Biochemist: The target is an ester cyclase from the Terrabacteria group: MSTSTNEAIYRRLIEEGFNQGNLAVCDEIVAAGALEHQRGGGGDGTEGAKNTIKYLRSVFADFHITIDELVAVGDKVWARQRGGGTNIGSFAGQPPTGKTAFIDVIDIARFENGKMVEHWGVADQLGMMQALGLMRSPAART

The starting nanobody, numbered sequentially like the target, is: DVQLQESGGGLVQAGGSLRLSCAASGSISDFLGIGWWRQAPGKEREFVARIDDDGNIELADSVKGRFTISIDSAENTLALQMNRLKPEDTAVYYCFANLGKVYWGQGTQVTVSS

Predicted starting complex, target first:
Amino acid sequence: MSTSTNEAIYRRLIEEGFNQGNLAVCDEIVAAGALEHQRGGGGDGTEGAKNTIKYLRSVFADFHITIDELVAVGDKVWARQRGGGTNIGSFAGQPPTGKTAFIDVIDIARFENGKMVEHWGVADQLGMMQALGLMRSPAART
Amino acid sequence: DVQLQESGGGLVQAGGSLRLSCAASGSISDFLGIGWWRQAPGKEREFVARIDDDGNIELADSVKGRFTISIDSAENTLALQMNRLKPEDTAVYYCFANLGKVYWGQGTQVTVSS
């Protein structure tokens, strides 16, 4: 029961929040004190999740996350995903490139009482830099 | 969907100024970002300037100190003030808007003669 419920809640966060930009879903799904472990994320809690969604959608037009695999086990949801879009905002301090790219993302979310209380994630940031043409030889970049 | 219409392009001598305007059919305050790109003949479209939904401004290095981007909320328009224009600024200038999906204007020609 709780594992299939947690899977549905996680999918809702991805689709309504990240893919559609409905930040209010974070108030429903993410605990105010949720712990964010992902480096470079938008911070803890409900506001951290909103900040992450706003950032990604401001940097990538047509921003989209596709869940490739998802498993709910115990109080956690584990997802292999791809995310990205068209780079029309500043990424890694660089001017927009206009290129479209998607990268691999691994997400882990822990739930209590139907709310996300803890999150881990890794995104292929090097792969995004390379796909956007922002990662050349060190000599060419200076 | 959002429609964008640029105006204010034209022919100007090097060192001169032009002000481009972009009228939007939707409220700019609802956009995730709005700005300008340009494309010279035979070149890829390149970034010029943007304003995000927090009001943060970014300008391409090639135009910093010469171009200013602003929003007129009362007129619901985006402006690009271009000063000290150079022949290399010659291009079609496109307004763009990010609402999750990107919308482009038709473009306005800027020609800078030496």

All structures and binding outcomes here are computed predictions, not laboratory measurements.

What happens in round one, when the binder's Asp54 goes to Phe and Leu99 to Ala?

Structural biologist: Predicted binding is weaker, so the starting design stays. Originally Asp54 has no lasting target contact, and Leu99 only grazes the target's Arg57. The variant cannot be placed reliably, leaving the cause unclear.

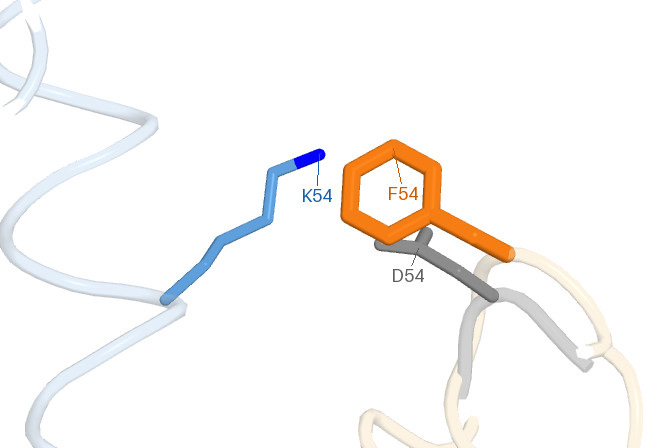
Asp54 to Phe near target Lys54, with the old side chain gray, the new one orange and the target blue. In every panel, a dashed line is a polar contact in that particular model; a bond that most other predictions lack is treated as absent in the text.

Biochemist: What about Asn98 to Ser and Gly100 to Ala, in the binder's CDR3 loop?

Structural biologist: The modelled interface deteriorates sharply. Asn98 hydrogen-bonds to the backbone of target Arg57 and rests against target Ile88, while Gly100 bonds backbone to backbone with target Asp62. The variant has no dependable pose, perhaps because those bonds need precise geometry.

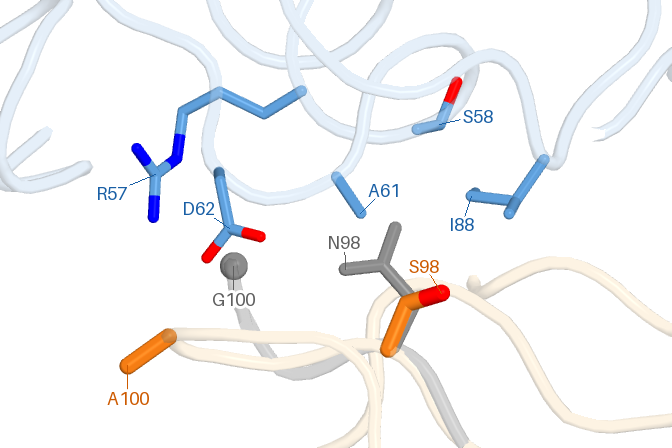
Asn98 to Ser and Gly100 to Ala, overlaid on the earlier pose near target Arg57, Asp62 and Ile88.

Biochemist: And Asp54 to Phe with Val102 to Leu?

Structural biologist: Predicted binding is much stronger, making this the best design so far. In CDR2, Phe54 now lies against the target's Lys54. In CDR3, Leu102 keeps valine's contacts with target Ala61 and Ile88, and the binder's Asn98 also reaches Ala61. Extra nonpolar packing plausibly helps, though neither mutation can take sole credit.

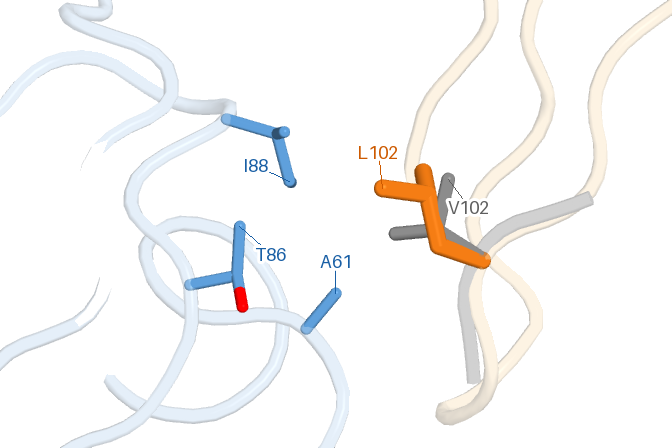
Val102 to Leu beside target Ala61, Thr86 and Ile88.

Biochemist: From that design, what do Leu32 to Asp and Phe96 to Ile do?

Structural biologist: They give an expected weaker binder. In CDR1, Leu32 lies against target Arg57 and Ser58; aspartate keeps only Arg57, adding a salt bridge. Either CDR3 residue at 96 just brushes target Ile88, and binder Arg50 gains a hydrogen bond to the Ser58 backbone. The new polar bonds may not repay the cost of shedding water.

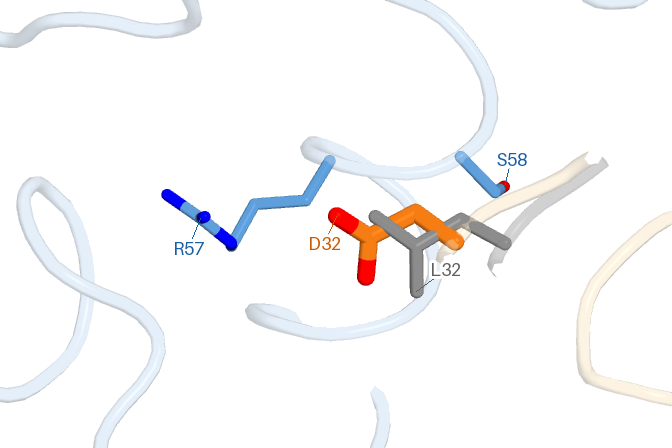
Leu32 to Asp beside target Arg57 and Ser58.

Biochemist: How about Gly100 to Ser with Leu102 to Phe?

Structural biologist: Predicted binding is far weaker, and no trustworthy pose emerges. Serine may disturb the backbone bond to target Asp62, or the ring may fit poorly against target Ala61 and Ile88.

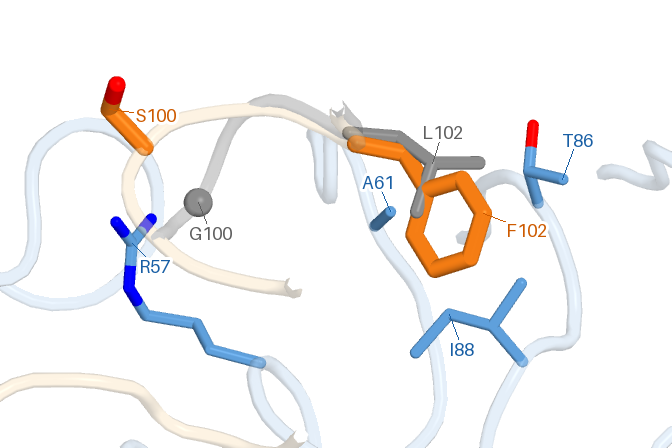
Gly100 to Ser and Leu102 to Phe, overlaid on the earlier pose near target Arg57, Ala61 and Ile88.

Biochemist: And Leu102 to Phe with Glu58 to Asp?

Structural biologist: The modelled interface again deteriorates greatly. Glu58, in CDR2, had rested on target Ser90, but the new contacts are uncertain. Phe102 is common to both rounds, which casts suspicion on it without isolating it.

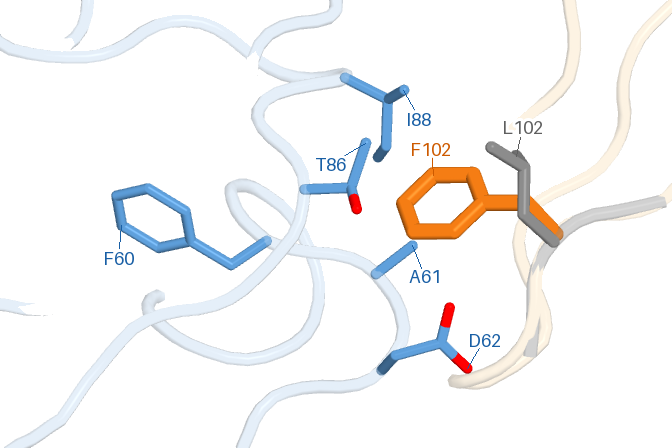
Leu102 to Phe, overlaid on the earlier pose near target Ala61, Asp62 and Ile88.

Biochemist: What comes of Glu58 to Asn and Lys101 to Ser?

Structural biologist: Predicted binding weakens. In CDR3, Ser101 hydrogen-bonds to target Asp62, which lysine hardly reached, but Asn58 nearly loses touch with target Ser90. The lost packing may outweigh the new bond.

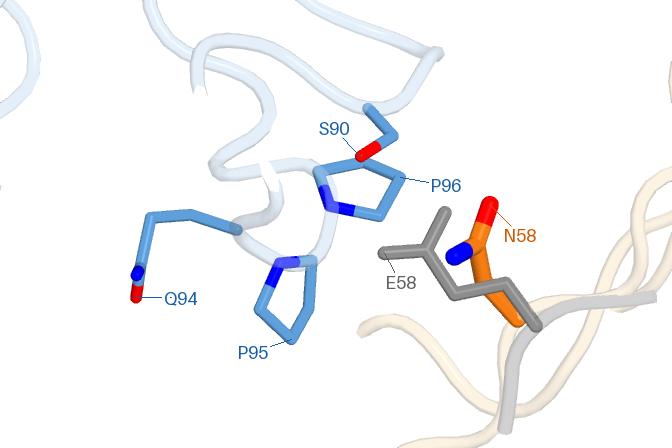
Glu58 to Asn near target Ser90, Gln94, Pro95 and Pro96.

Biochemist: Suppose Asp53 goes to Ile and Asn98 to Lys?

Structural biologist: That is expected to be a much weaker binder, with no reliable placement. Asp53, in CDR2, only skims target Ser58, whereas Asn98 engages target Arg57, Ala61 and Ile88. A long, charged lysine may not fit there.

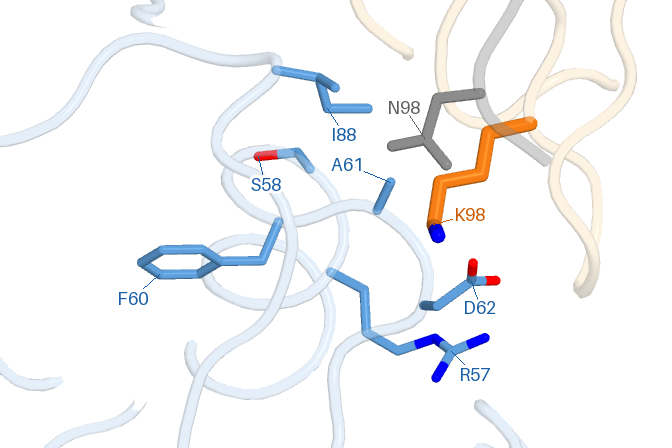
Asn98 to Lys among target Arg57, Ala61 and Ile88.

Biochemist: What about Phe96 to Tyr with Leu102 to Arg?

Structural biologist: Predicted binding is far weaker, and the pose is unresolved. Phe96 had little contact with target Ile88, so I suspect the charge introduced where Leu102 met the target's nonpolar Ala61 and Ile88.

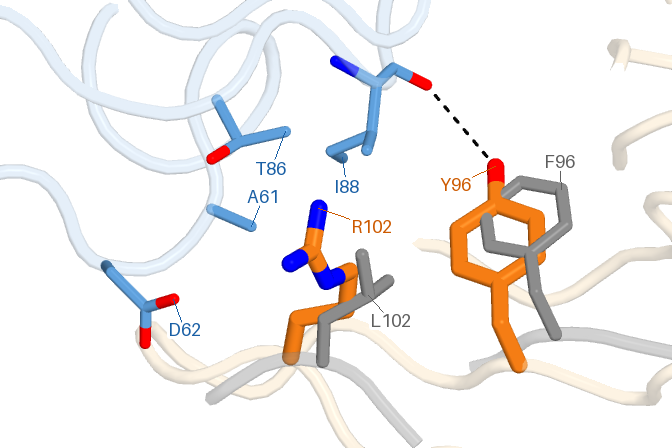
Phe96 to Tyr and Leu102 to Arg near target Ala61 and Ile88.

Biochemist: And Ser29 to Asp with Asp53 to Gly?

Structural biologist: The modelled interface improves, and this becomes the best design so far. Neither Asp29, in CDR1, nor Gly53 holds a steady contact, yet the binder's Trp37, Phe96 and Trp104 now close against target Ile88. The benefit seems indirect, perhaps through loop shape, and cannot be assigned to either mutation.

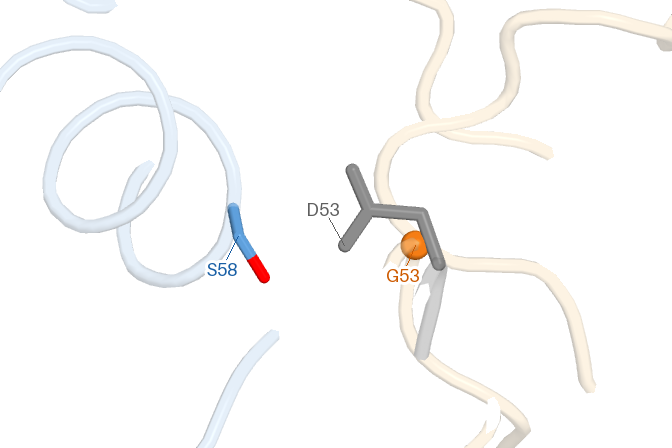
Asp53 to Gly near target Ser58.

Biochemist: With those carried forward, what do Asp52 to Met and Leu102 to Asp do?

Structural biologist: They make predicted binding much weaker, leaving no credible pose. Asp52, in CDR2, had no stable contact. Aspartate at 102 probably suits the target's Ala61 and Ile88 poorly, since neither side chain can offset its charge.

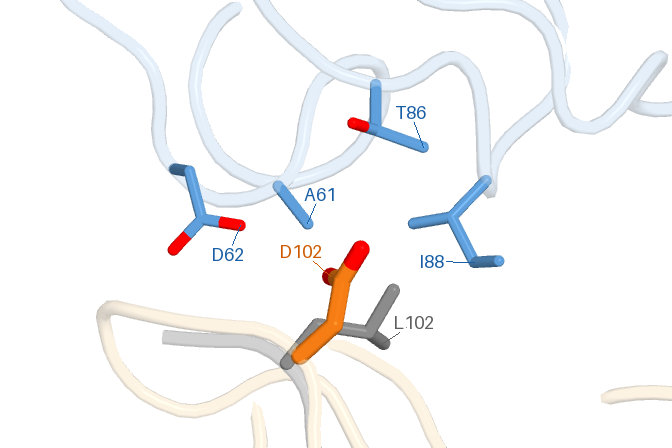
Leu102 to Asp, overlaid on the earlier pose near target Ala61, Asp62 and Ile88.

Biochemist: How does Gly100 to Leu with Leu102 to Tyr fare?

Structural biologist: The modelled interface deteriorates markedly. Leu100 trades the bond to target Asp62 for one to Arg57 and contacts target Leu23 and Lys54. Tyr102 retains target Ala61 and Ile88, adding packing and a hydrogen bond at Ser58. Meanwhile binder Leu32 leaves Arg57 and Ser58 for Lys54, and binder Trp37 loses target Thr97. The binder seems to shift into a poorer fit.

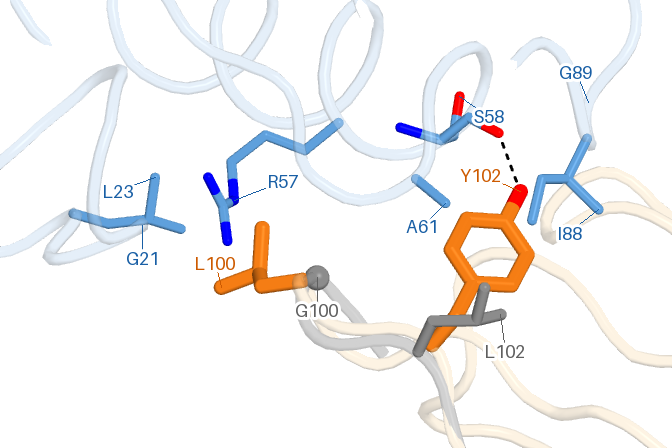
Gly100 to Leu and Leu102 to Tyr near target Leu23, Arg57, Ser58 and Ile88, with the old binder overlaid on the new pose.

Biochemist: What about Leu32 to Ile and Leu102 to Arg?

Structural biologist: A far weaker binder is expected, and its placement is uncertain. Isoleucine could alter packing against target Arg57 and Ser58, while arginine again brings charge to a nonpolar patch.

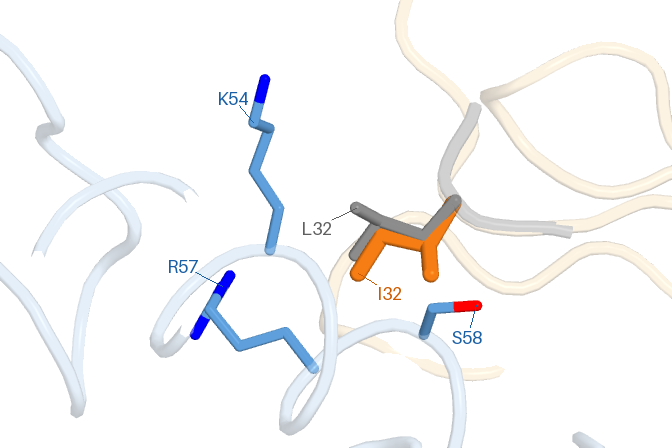
Leu32 to Ile, overlaid on the earlier pose near target Lys54, Arg57 and Ser58.

Biochemist: And Phe54 to Glu with Leu102 to Ile?

Structural biologist: Predicted binding is weaker. Glu54 loses the contact with target Lys54, despite their opposite charges. Ile102 still meets target Ala61 and Ile88, but binder Phe96 and Trp104 come away from Ile88. A new salt bridge from binder Glu44 to target Lys99 apparently cannot compensate.

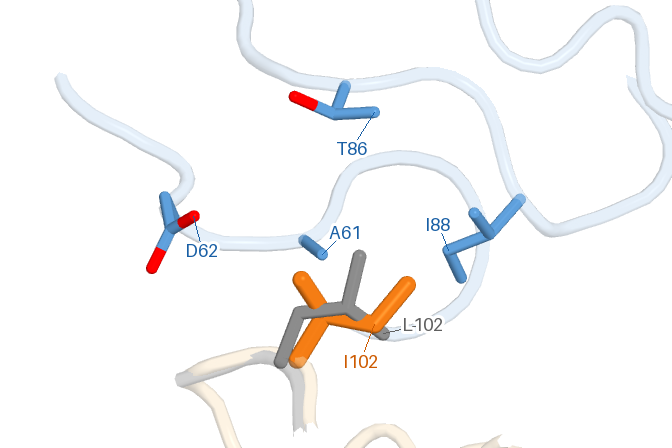
Leu102 to Ile beside target Ala61 and Ile88.

Biochemist: What if Phe54 goes to Asp and Leu102 to Pro?

Structural biologist: The modelled interface deteriorates. Asp54 has no hold on target Lys54, and Pro102 meets target Ala61 and Asp62 but not Ile88, which binder Trp104 also loses. Reduced packing at both sites is a plausible cause.

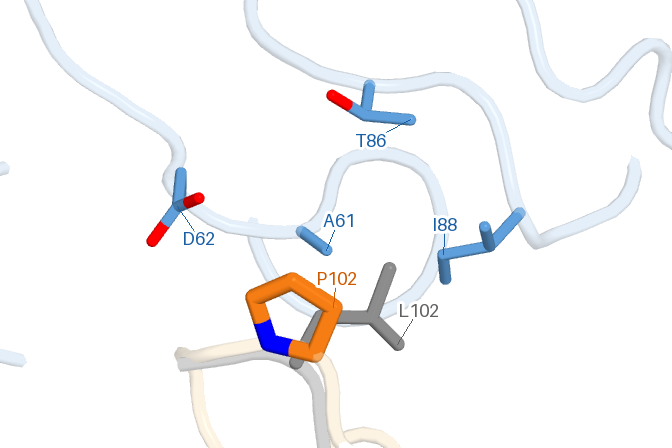
Leu102 to Pro beside target Ala61, Asp62 and Ile88.

Biochemist: How about Asn98 to His with Leu102 to Ala?

Structural biologist: Predicted binding is much weaker. His98 preserves asparagine's contacts and adds target Ser58, but Ala102 only grazes target Ala61 and Asp62. Binder Leu32 loses Ser58 and binder Trp104 loses target Ile88, although binder Glu44 gains the salt bridge to target Lys99. Alanine may be too small, or histidine may crowd its neighbors.

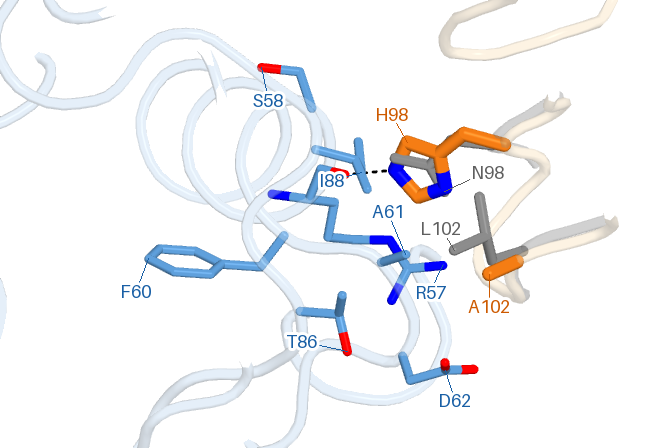
Asn98 to His and Leu102 to Ala near target Arg57, Ser58, Ala61 and Ile88.

Biochemist: And Leu32 to Thr with Phe96 to Tyr?

Structural biologist: The modelled interface deteriorates severely, with no dependable pose. Leu32 had covered target Arg57 and Ser58, and Phe96 target Ile88. Each mutation puts a hydroxyl into a nonpolar side chain's place, which may hinder packing.

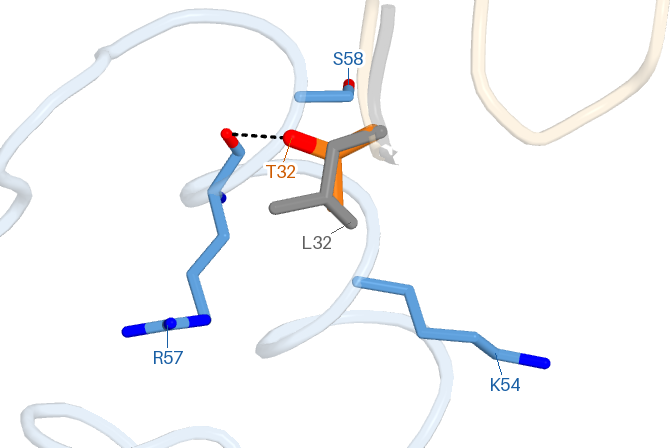
Leu32 to Thr near target Lys54, Arg57 and Ser58.

Biochemist: What do Asp52 to Tyr and Leu102 to Tyr give?

Structural biologist: They are expected to give a much weaker binder, whose position is unresolved. Asp52 had no steady partner, so an aromatic ring crowding target Ala61 and Ile88 is again a suspect, though bulk at 52 could also matter.

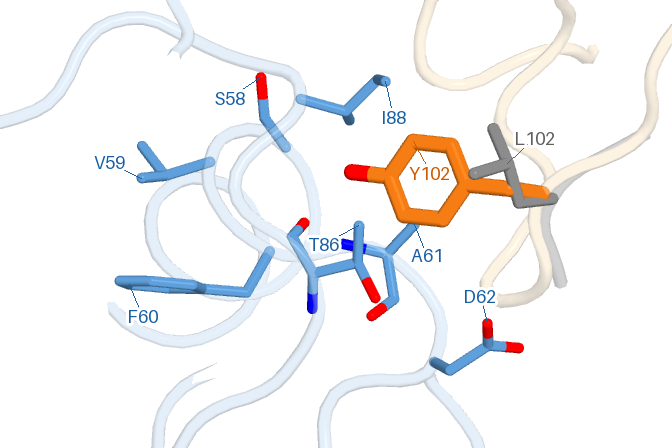
Leu102 to Tyr, overlaid on the earlier pose near target Ser58, Ala61 and Ile88.

Biochemist: Which design is best overall?

Structural biologist: The one from round ten, predicted to bind far more strongly than the start. It carries Ser29 to Asp, Asp53 to Gly, Asp54 to Phe and Val102 to Leu: DVQLQESGGGLVQAGGSLRLSCAASGSIDDFLGIGWWRQAPGKEREFVARIDGFGNIELADSVKGRFTISIDSAENTLALQMNRLKPEDTAVYYCFANLGKLYWGQGTQVTVSS

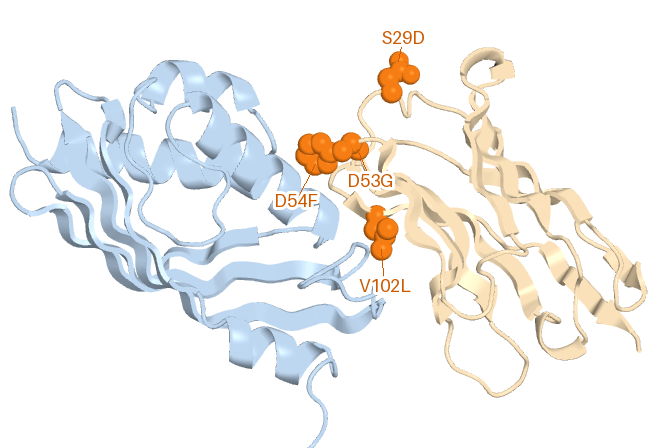
The final complex, with the target pale blue, the binder pale orange and side chains that differ from the start as orange spheres.

Biochemist: What does this target want from a binder?

Structural biologist: The predictions favor nonpolar cover around the target's Ile88, supplied by the binder's Trp37, Phe96, Leu102 and Trp104. Among the binder's framework residues, Trp37 also lies along target Pro96 to Gly98, and Phe47 meets target Pro95 and Pro96. Nearby, binder Arg50 contacts target Gly89. Against the target helix bearing Lys54, Arg57 and Ser58, they favor nonpolar Leu32 and Phe54, plausibly because lysine and arginine offer long hydrocarbon stems. They also favor keeping the binder's Asn98 and Gly100 for their hydrogen bonds to the backbones of target Arg57 and Asp62.

Because the mutations come in pairs, individual preferences remain inferences. Still, the predictions favor leucine at binder position 102 over charged, aromatic or very small residues, and argue against enlarging Gly100 or placing acids at binder positions 32 and 54. A new hydrogen bond or salt bridge is not expected to help here when it costs existing packing.